# Designing a minibinder against a TonB family protein

A phenylalanine sits at the very end of the target chain, offering an aromatic ring on a tail otherwise rich in polar residues. The target is a TonB family protein from Gemmatimonadaceae, possibly a single domain of it, and the binder is an 81-residue minibinder.

Target sequence: MLRDGTALPPARLANAADLAEGTVPRMLNVEPPFRYPTELYARKVQGDVTLRLHVDSTGRVRPESTSVIASSGYAALDSAAVRGAAALRFAPAVRDGRPVGRSIRFPVLFRHPTAPPLPTDTSLKRF

Starting binder sequence: QEEEEEEEGNLPLFFVGDEETRYRYSLRILASLLKKPRFKLSSYQRWTFENNKNYIRKHIKDKRGRRLLRRAERKEREAYQ

Predicted structure:
């Protein structure tokens, strides 16, 4: 969380002070476990979902604590992001040499190979 | 304090799409992160760097991907000497 004070940057965003108390959880999945909803893929619907995840001290996501903090505007994309997040695995955050639970922001971006780039994609050079 | 700034906005962590789309975006993200001055990455950017590097390595398809991986590994060695 919070900047309010407990968290999150985006991995994240809460902010640097929250991160300074320990490490941020680091995702271990090389193959992200997210599925593009078939109907929306067929219609080339794209979008971004930002989740708030609670990653526990074992590196697992607590599904009951997952929430959408920025919707894509499409319920099916938001739901796909929530469902996929349950299968994420992390190296947990560490504080004082011990693994701890931590909330993070987690963006999930759905992109179709032949749809036009979203306006935000034109600023990827800002990396 | 915090939080630092999220630098000018969130970096995309993952693109959900077919393998070609994800590979192309992973190349763009990794190339962009490798151009940061002095290779200074926030915690979020470092996480993004690791995940996209691993994705490219697992799904390597072309010379550009191999070149970027070599460059990424060299930058990491230089940063953590």
């Amino acid at each position: 969380m919070l900047r309010d004070g407990t968290a999150l940057p985006p991995a994240r965003l809460a902010n640097a002070a929250d991160l300074a108390e320990g490490t941020v959880p680091r995702m271990l999945n090389v193959e992200p476990p997210f599925r593009y909803p078939t109907e929306l893929y067929a219609r080339k619907v794209q979008g971004d979902v930002t989740l708030r995840l609670h990653v526990d001290s074992t590196g697992r996501v607590r599904p009951e604590s997952t929430s959408v903090i920025a919707s894509s505007g499409y319920a099916a994309l938001d739901s796909a992001a929530v469902r996929g997040a349950a299968a994420l695995r992390f190296a947990p955050a560490v504080r004082d040499g011990r693994p701890v639970g931590r909330s993070i922001r987690f963006p999930v971006l759905f992109r179709h190979p032949t749809a036009p780039p979203l306006p935000t994609d034109t600023s990827l050079k800002r990396f | 304090q915090e939080e630092e700034e999220e630098e000018e906005g969130n970096l995309p962590l993952f693109f959900v799409g077919d393998e070609e789309t994800r590979y192309r975006y992973s190349l763009r993200i990794l190339a962009s992160l490798l151009k940061k001055p002095r290779f200074k990455l926030s915690s979020y950017q470092r996480w993004t760097f690791e995940n996209n590097k691993n994705y490219i390595r697992k799904h390597i398809k072309d010379k550009r991907g191999r070149r970027l991986l070599r460059r990424a590994e060299r930058k990491e060695r230089e940063a953590y000497q």

Every structure and outcome here comes from a predictive model, with no binding measured in the laboratory.

In the starting model, a binder loop from Leu11 to Asp18 runs along a target strand, its Phe14 and Val16 making backbone hydrogen bonds there. The binder's second helix meets the target's tail, including that terminal Phe127, and its third helix meets the target loop around Met27. Each trial changes binder residues in the parent sequence, the best design so far, and is compared with it.

## Trial 1

Glu2→Ala/Phe14→Thr/Val16→Tyr/Ser32→Tyr is predicted to bind worse. In the parent, Phe14 packs against target Met27, Pro32 and Phe106, Val16 against target Phe34, Tyr36 and Phe110, and Ser32 against target Phe127. Glu2 has no stable contact. The variant cannot be placed reliably, but shrinking one hydrophobic side chain while enlarging another could spoil the loop's fit.

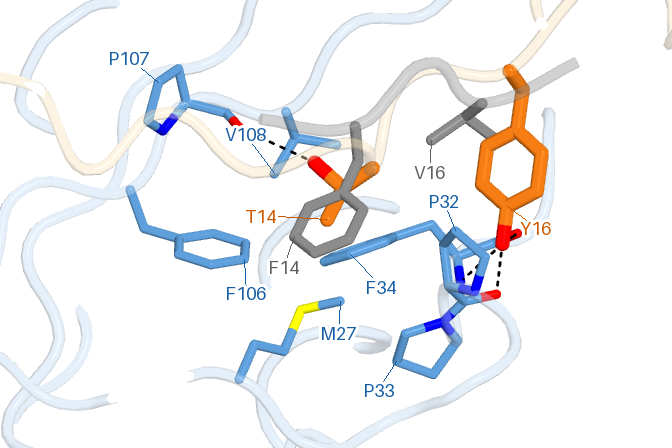
Val16→Tyr and Phe14→Thr, with old side chains in gray, new ones in orange, and target residues including Met27, Phe34 and Phe106 in blue. Here and below, any dashes link polar atoms that lie close in one sampled model; a bond that most other predictions lack is treated as absent in the text.

## Trial 2

With Arg22→Leu/Ser32→Arg/Lys36→Phe/Tyr55→Phe, computed binding goes down, and the binder's position is uncertain. Parent Arg22 lies against target Pro32 and Ser32 against target Phe127, while the other two make no lasting contact. An arginine at 32 may sit poorly near the tail's positive Lys125 and Arg126.

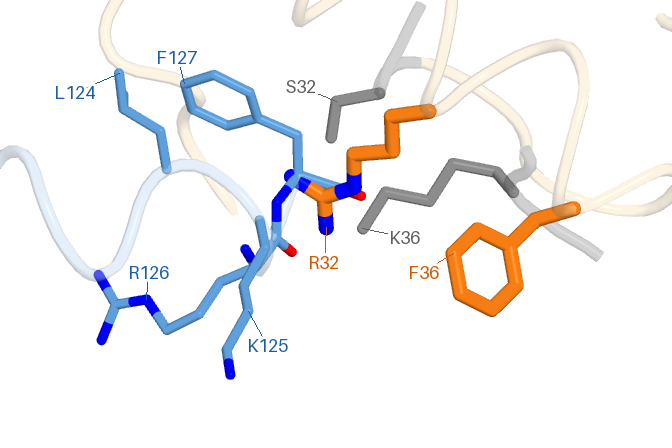
Ser32→Arg and Lys36→Phe, overlaid on the parent's pose, with target Leu124 through Phe127.

## Trial 3

Glu3→Tyr/Glu8→Leu/Val16→Ala/Arg28→Glu is predicted to be harmful. The first two changes lie in the first helix, outside the interface. No dependable pose emerges, but alanine offers the target's aromatic rings less surface than valine does. Glutamate also cannot donate the hydrogen bond that Arg28's side chain gives to the backbone of target Asp121.

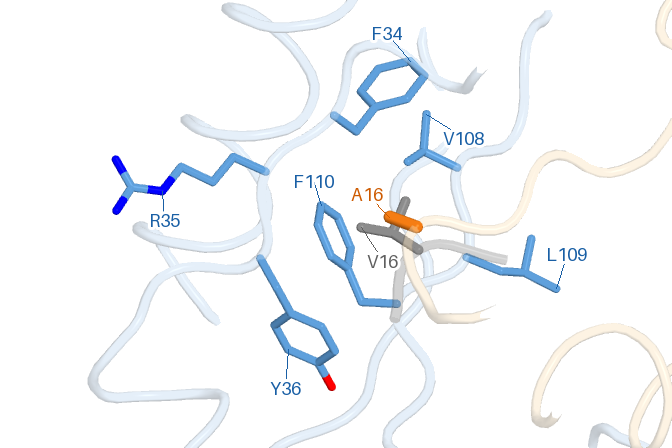
Val16→Ala beside target Phe34, Tyr36 and Phe110.

## Trial 4

Glu8→Lys/Phe14→Asp is expected to give a weaker binder, with no settled pose. Since Glu8 has no regular partner, the likelier cause is position 14. Placing a carboxylate among target Met27, Pro32 and Phe106 would strip it of water without supplying an opposite charge.

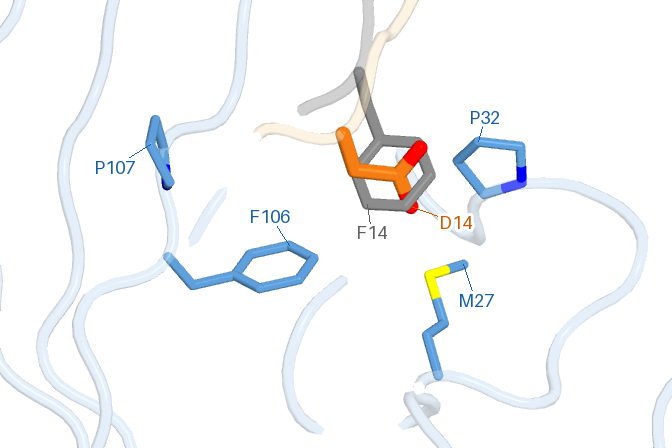
Phe14→Asp with target Met27, Pro32 and Phe106.

## Trial 5

Glu3→Phe/Tyr25→Arg is predicted to be damaging. Glu3 is not part of the parent's interface, whereas Tyr25, in the second helix, both packs against target Asp121 and hydrogen-bonds to it. Arginine could in principle pair with that aspartate, but the model finds no convincing arrangement, so the ring's shape may matter more than charge.

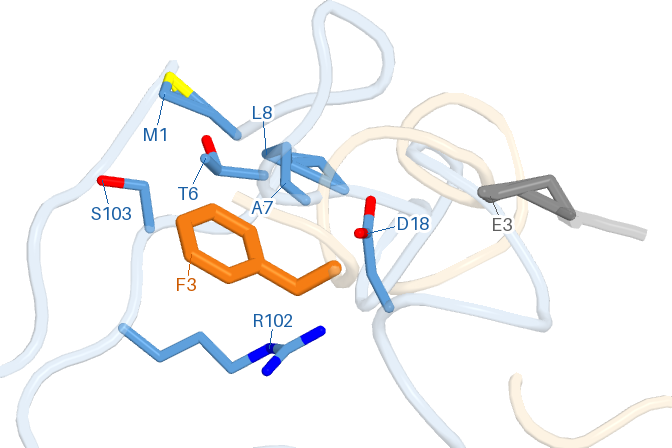
Glu3→Phe, overlaid on the parent's pose, with target residues including Met1, Leu8 and Arg102.

## Trial 6

Glu2→Lys/Glu6→Gln/Pro12→Phe/Phe14→Tyr is predicted to be tolerated, faring about as well as the parent, which stays in place. Parent Pro12 rests on target Leu109 and Phe127, and neither glutamate has a stable contact. Tyrosine preserves the aromatic ring at 14, which may explain the tolerance, although this variant's pose is also uncertain.

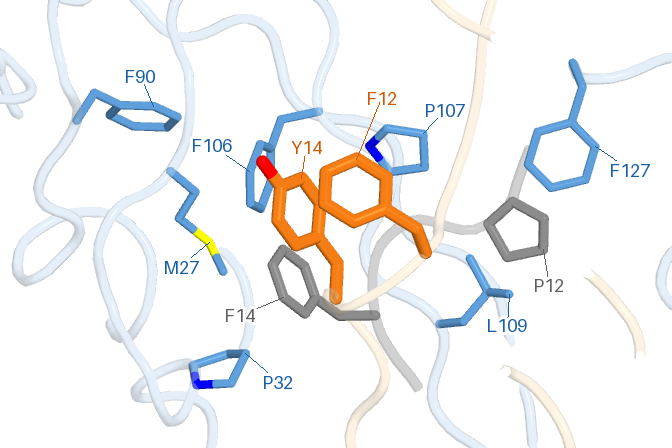
Phe14→Tyr and Pro12→Phe with target Met27, Phe106, Leu109 and Phe127.

## Trial 7

Computed binding goes down for Glu2→Ser/Phe15→Trp/Val16→Asp/Asn54→Asp. Glu2 and Asn54 lack lasting contacts, while Phe15 lies across target Leu109 and Arg111. Without a reliable pose we can only infer a cause: tryptophan may crowd the strand, and aspartate brings charge to the aromatic patch that Val16 occupies.

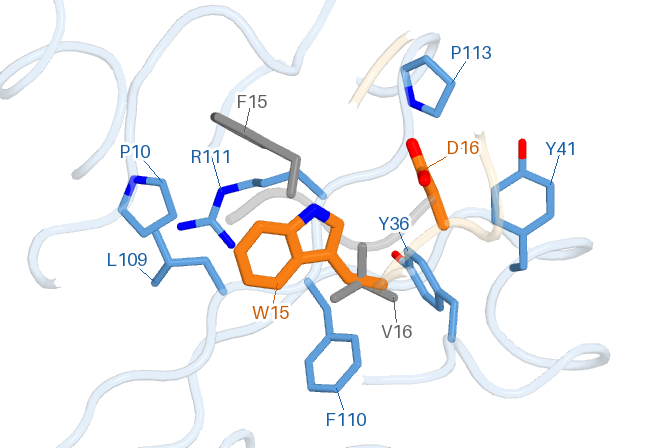
Val16→Asp and Phe15→Trp with target Tyr36, Leu109, Phe110 and Arg111.

## Trial 8

Glu3→Leu/Glu4→Gln/Phe14→Lys/Arg24→Ile is predicted to bind worse and has no well-defined placement. Parent Arg24 only grazes target Pro113, and the glutamates lie outside the interface. Lysine now joins threonine and aspartate in unfavorable variants, suggesting that position 14 needs a large hydrophobic ring.

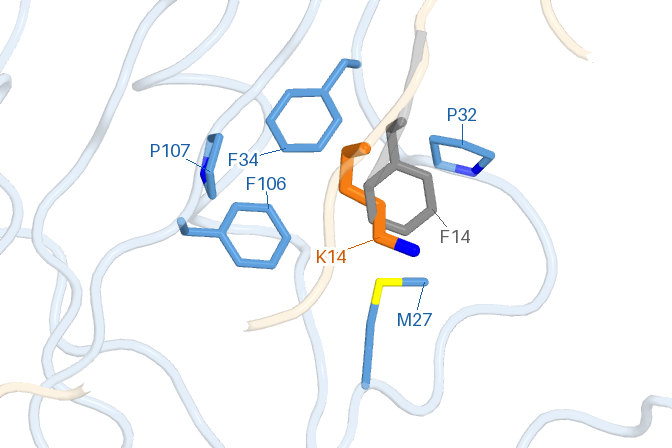
Phe14→Lys with target Met27, Pro32, Phe34 and Phe106.

## Trial 9

Val16→Pro/Asn51→Phe is predicted to be harmful, and the pose is unresolved. Parent Val16 makes backbone hydrogen bonds with target Leu109 and Arg111. Proline has no amide hydrogen and so cannot keep that pairing intact. Asn51, in the third helix, only brushes target Met27, and the effect of replacing it cannot be separated here.

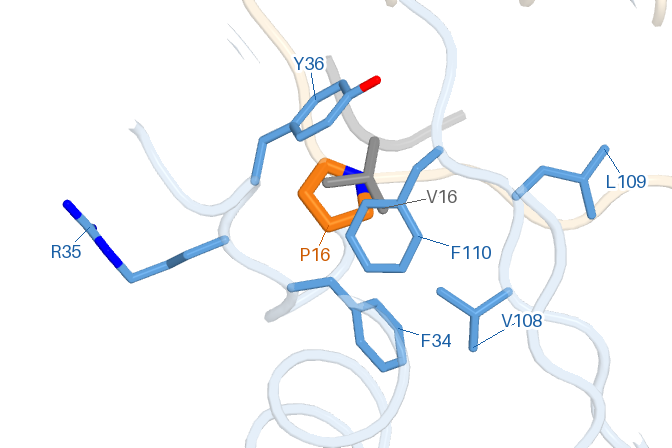
Val16→Pro with target Phe34 and the strand from Val108 to Phe110.

## Trial 10

A weaker binder is expected from Pro12→Leu/Val16→Met, again without a trustworthy pose. Both changes keep nonpolar side chains, so hydrophobicity alone seems insufficient. Leucine relaxes the loop beside target Leu109, and methionine lacks the compact, branched shape that suits valine to strand pairing.

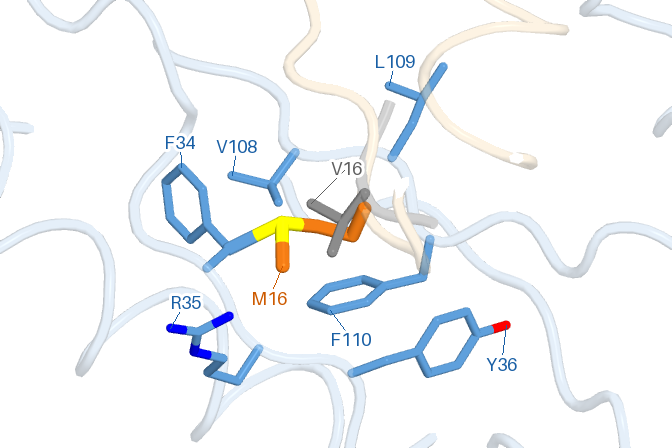
Val16→Met with target Phe34, Tyr36 and Phe110.

## Trial 11

Leu11→Met/Asn51→Phe is predicted to be helpful and becomes the parent sequence. Phe51 packs against target Met27, which asparagine only brushed, and an aromatic ring suits that sulfur-containing side chain. Met11 gives up leucine's contact with target Phe127 and just reaches target Leu124.

The pose shifts. Binder Leu13 gains target Met27, and binder Thr21 and Tyr25 gain target Arg111. Meanwhile binder Phe14 loses its backbone bond to target Leu109, and binder Val16 leaves target Tyr36. Neither change is isolated, but the result suggests that proline was the liability in trial 9.

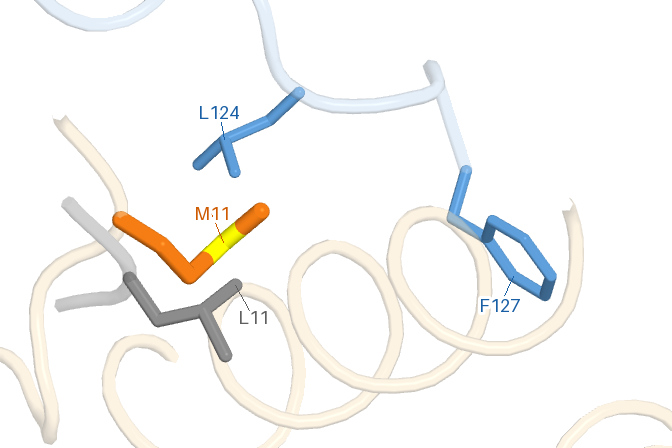
Leu11→Met with target Leu124 and Phe127.

## Trial 12

Phe15→Leu/Gly17→Glu is predicted to be highly damaging, leaving no credible pose. Leucine offers less surface than Phe15 to target Leu109 and Arg111. Gly17 lightly touches target Tyr36 and Arg111, and a glutamate there may lack room or restrict a backbone shape that glycine allows.

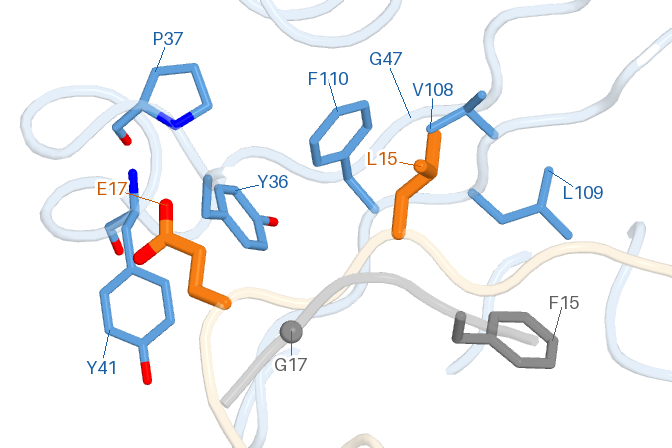
Phe15→Leu and Gly17→Glu, overlaid on the parent's pose, with target Tyr36, Tyr41 and Leu109.

## Trial 13

Glu6→Gly/Val16→Ala/Trp47→Gln/Phe51→Asp is predicted to bind worse. In the parent, Val16 meets target Phe34 and Phe110, Trp47 meets target Arg26 and Met27, and Phe51 also covers that methionine. Glu6 has no stable partner. The new pose is uncertain, but removing so much nonpolar surface at once is a plausible cause.

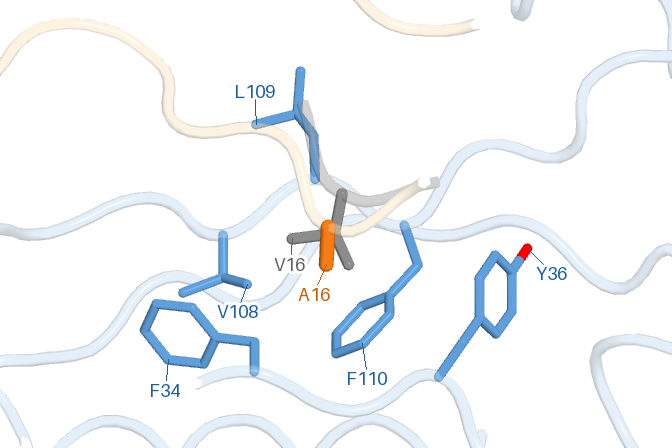
Val16→Ala with target Phe34, Tyr36 and Phe110.

## Trial 14

With Thr21→Val/Arg38→Tyr/Trp47→Gln/Tyr55→Trp, computed binding goes up sharply, and this variant becomes the parent sequence. Val21 keeps threonine's contact with target Arg111 and adds His112 and Pro113, consistent with a methyl group suiting this spot better than a hydroxyl. Gln47 still packs against target Arg26, and its amide now hydrogen-bonds to the backbone of target Pro25 and Met27. Trp55 reaches target Glu31, where tyrosine had no lasting contact. Position 38 remains outside the interface.

As the pose shifts, binder Arg28 bonds to the backbone of target Leu124 and binder Lys35 packs against target Lys125. The gain belongs to the whole set, though it shows that Gln47, also present in trial 13, can be part of a favorable design.

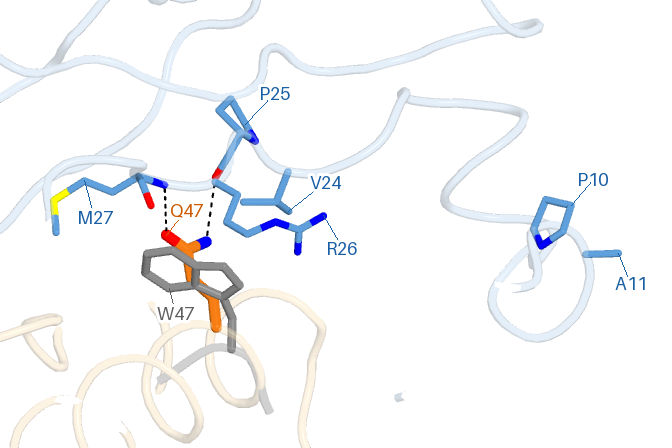
Trp47→Gln with the target loop from Val24 to Met27.

## Trial 15

Met11→Ala/Tyr25→His/Ala79→Gly/Tyr80→Asp is expected to make a much weaker binder. His25 retains packing with target Arg111 and Asp121 but loses tyrosine's hydrogen bond to Asp121 and its contact with Leu124. Ala11 only skims target Pro107, and position 79 makes no stable contact either way. In the fourth helix, Asp80 forms a salt bridge with target Arg12, which tyrosine merely grazed.

In the shifted pose, binder Ile29 gains target Phe127 but binder Leu27 loses it, and binder Phe15 and Arg28 lose their packing and backbone bond, respectively, with target Leu124. A looser hold on the tail may outweigh the salt bridge.

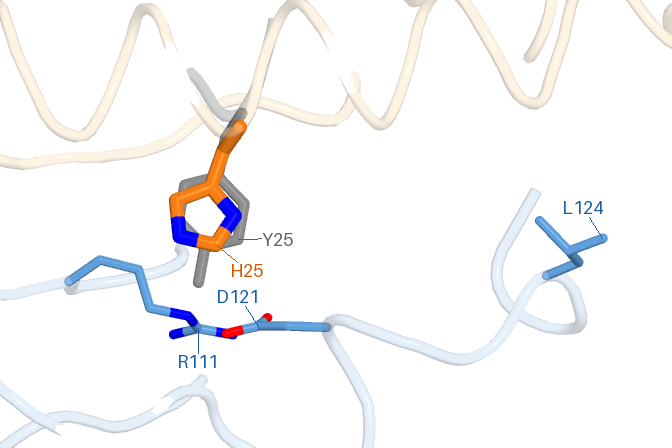
Tyr25→His with target Arg111, Asp121 and Leu124.

## Trial 16

Glu20→Ile/Tyr80→Asp is predicted to bind far worse. Position 20 only skims target Pro113 before and after, and Asp80 loses tyrosine's faint contacts with target Arg12 and Leu13. Elsewhere, binder Asp18 gains packing on target Tyr41, but binder Leu27 leaves target Phe127 and binder Arg28 loses its bonds to the backbone of target Asp121 and Leu124. The local contacts do not explain so large a drop, though Asp80 is shared with trial 15.

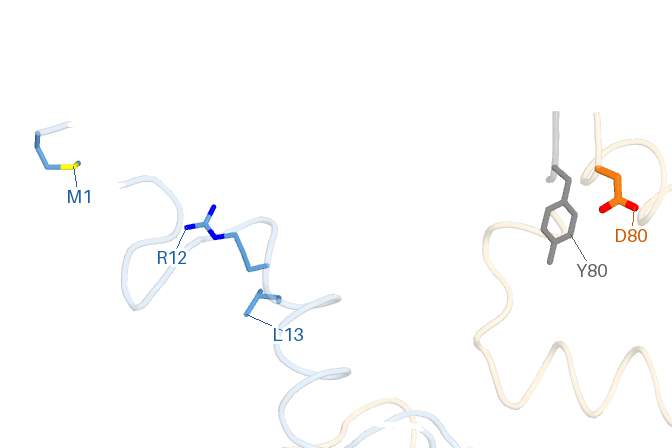
Tyr80→Asp with target Met1, Arg12 and Leu13.

## Trial 17

Asp18→Pro/Lys35→Arg is predicted to be harmful. Pro18 packs against target Tyr41 and Pro113 but cannot make aspartate's hydrogen bond to Tyr41. Arg35 only grazes target Lys125, against which lysine packed. The pose shifts, binder Leu27 leaves target Phe127, and binder Arg28 loses its bonds to the backbone of target Leu124 and Lys125, so a looser tail may again contribute.

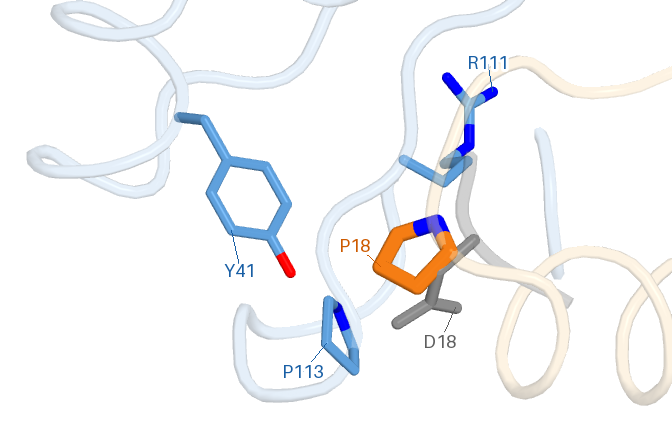
Asp18→Pro with target Tyr41, Arg111 and Pro113.

## What the predictions favor

The best design overall comes from trial 14 and carries Leu11→Met/Thr21→Val/Arg38→Tyr/Trp47→Gln/Asn51→Phe/Tyr55→Trp. It is predicted to bind far better than the start, and its interface is modelled with confidence.

Final binder sequence: QEEEEEEEGNMPLFFVGDEEVRYRYSLRILASLLKKPYFKLSSYQRQTFEFNKNWIRKHIKDKRGRRLLRRAERKEREAYQ

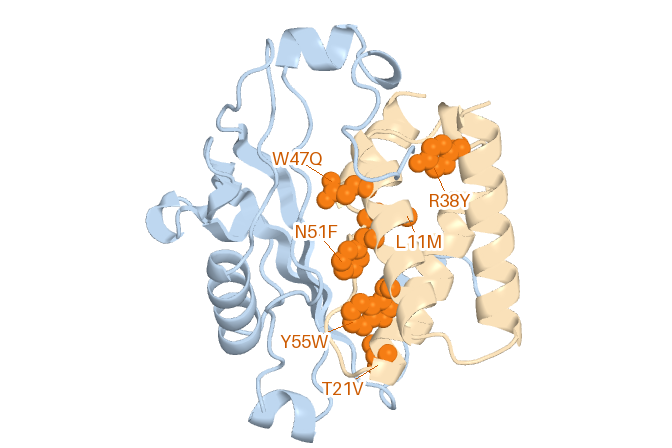
The final complex, with the target in pale blue, the binder in pale orange, and side chains that differ from the start as orange spheres.

Because changes always come in groups, preferences at single positions are inferences. Along the target strand, the predictions favor an aromatic ring at binder position 14, facing target Met27, Pro32, Phe34 and Phe106. They also favor phenylalanine at 15, valine at 16 with its backbone paired to target Leu109 and Arg111, and glycine at 17. Just beyond, binder Asp18 supplies a hydrogen bond to target Tyr41, and a small nonpolar side chain at 21 fits beside target Pro113.

Around target Met27, the favored combination is a polar amide at binder position 47 for the target's backbone, with aromatic rings at 51 and 55. For the target's tail, it is binder Tyr25 against Asp121 and Leu124, binder Arg28 bonding to the backbone, and binder Leu27 and Leu68 against Phe127.

The predictions disfavor small or charged residues at binder position 14, every tested replacement of Val16, combinations containing Asp80, and changes that loosen the binder's hold on the target's tail.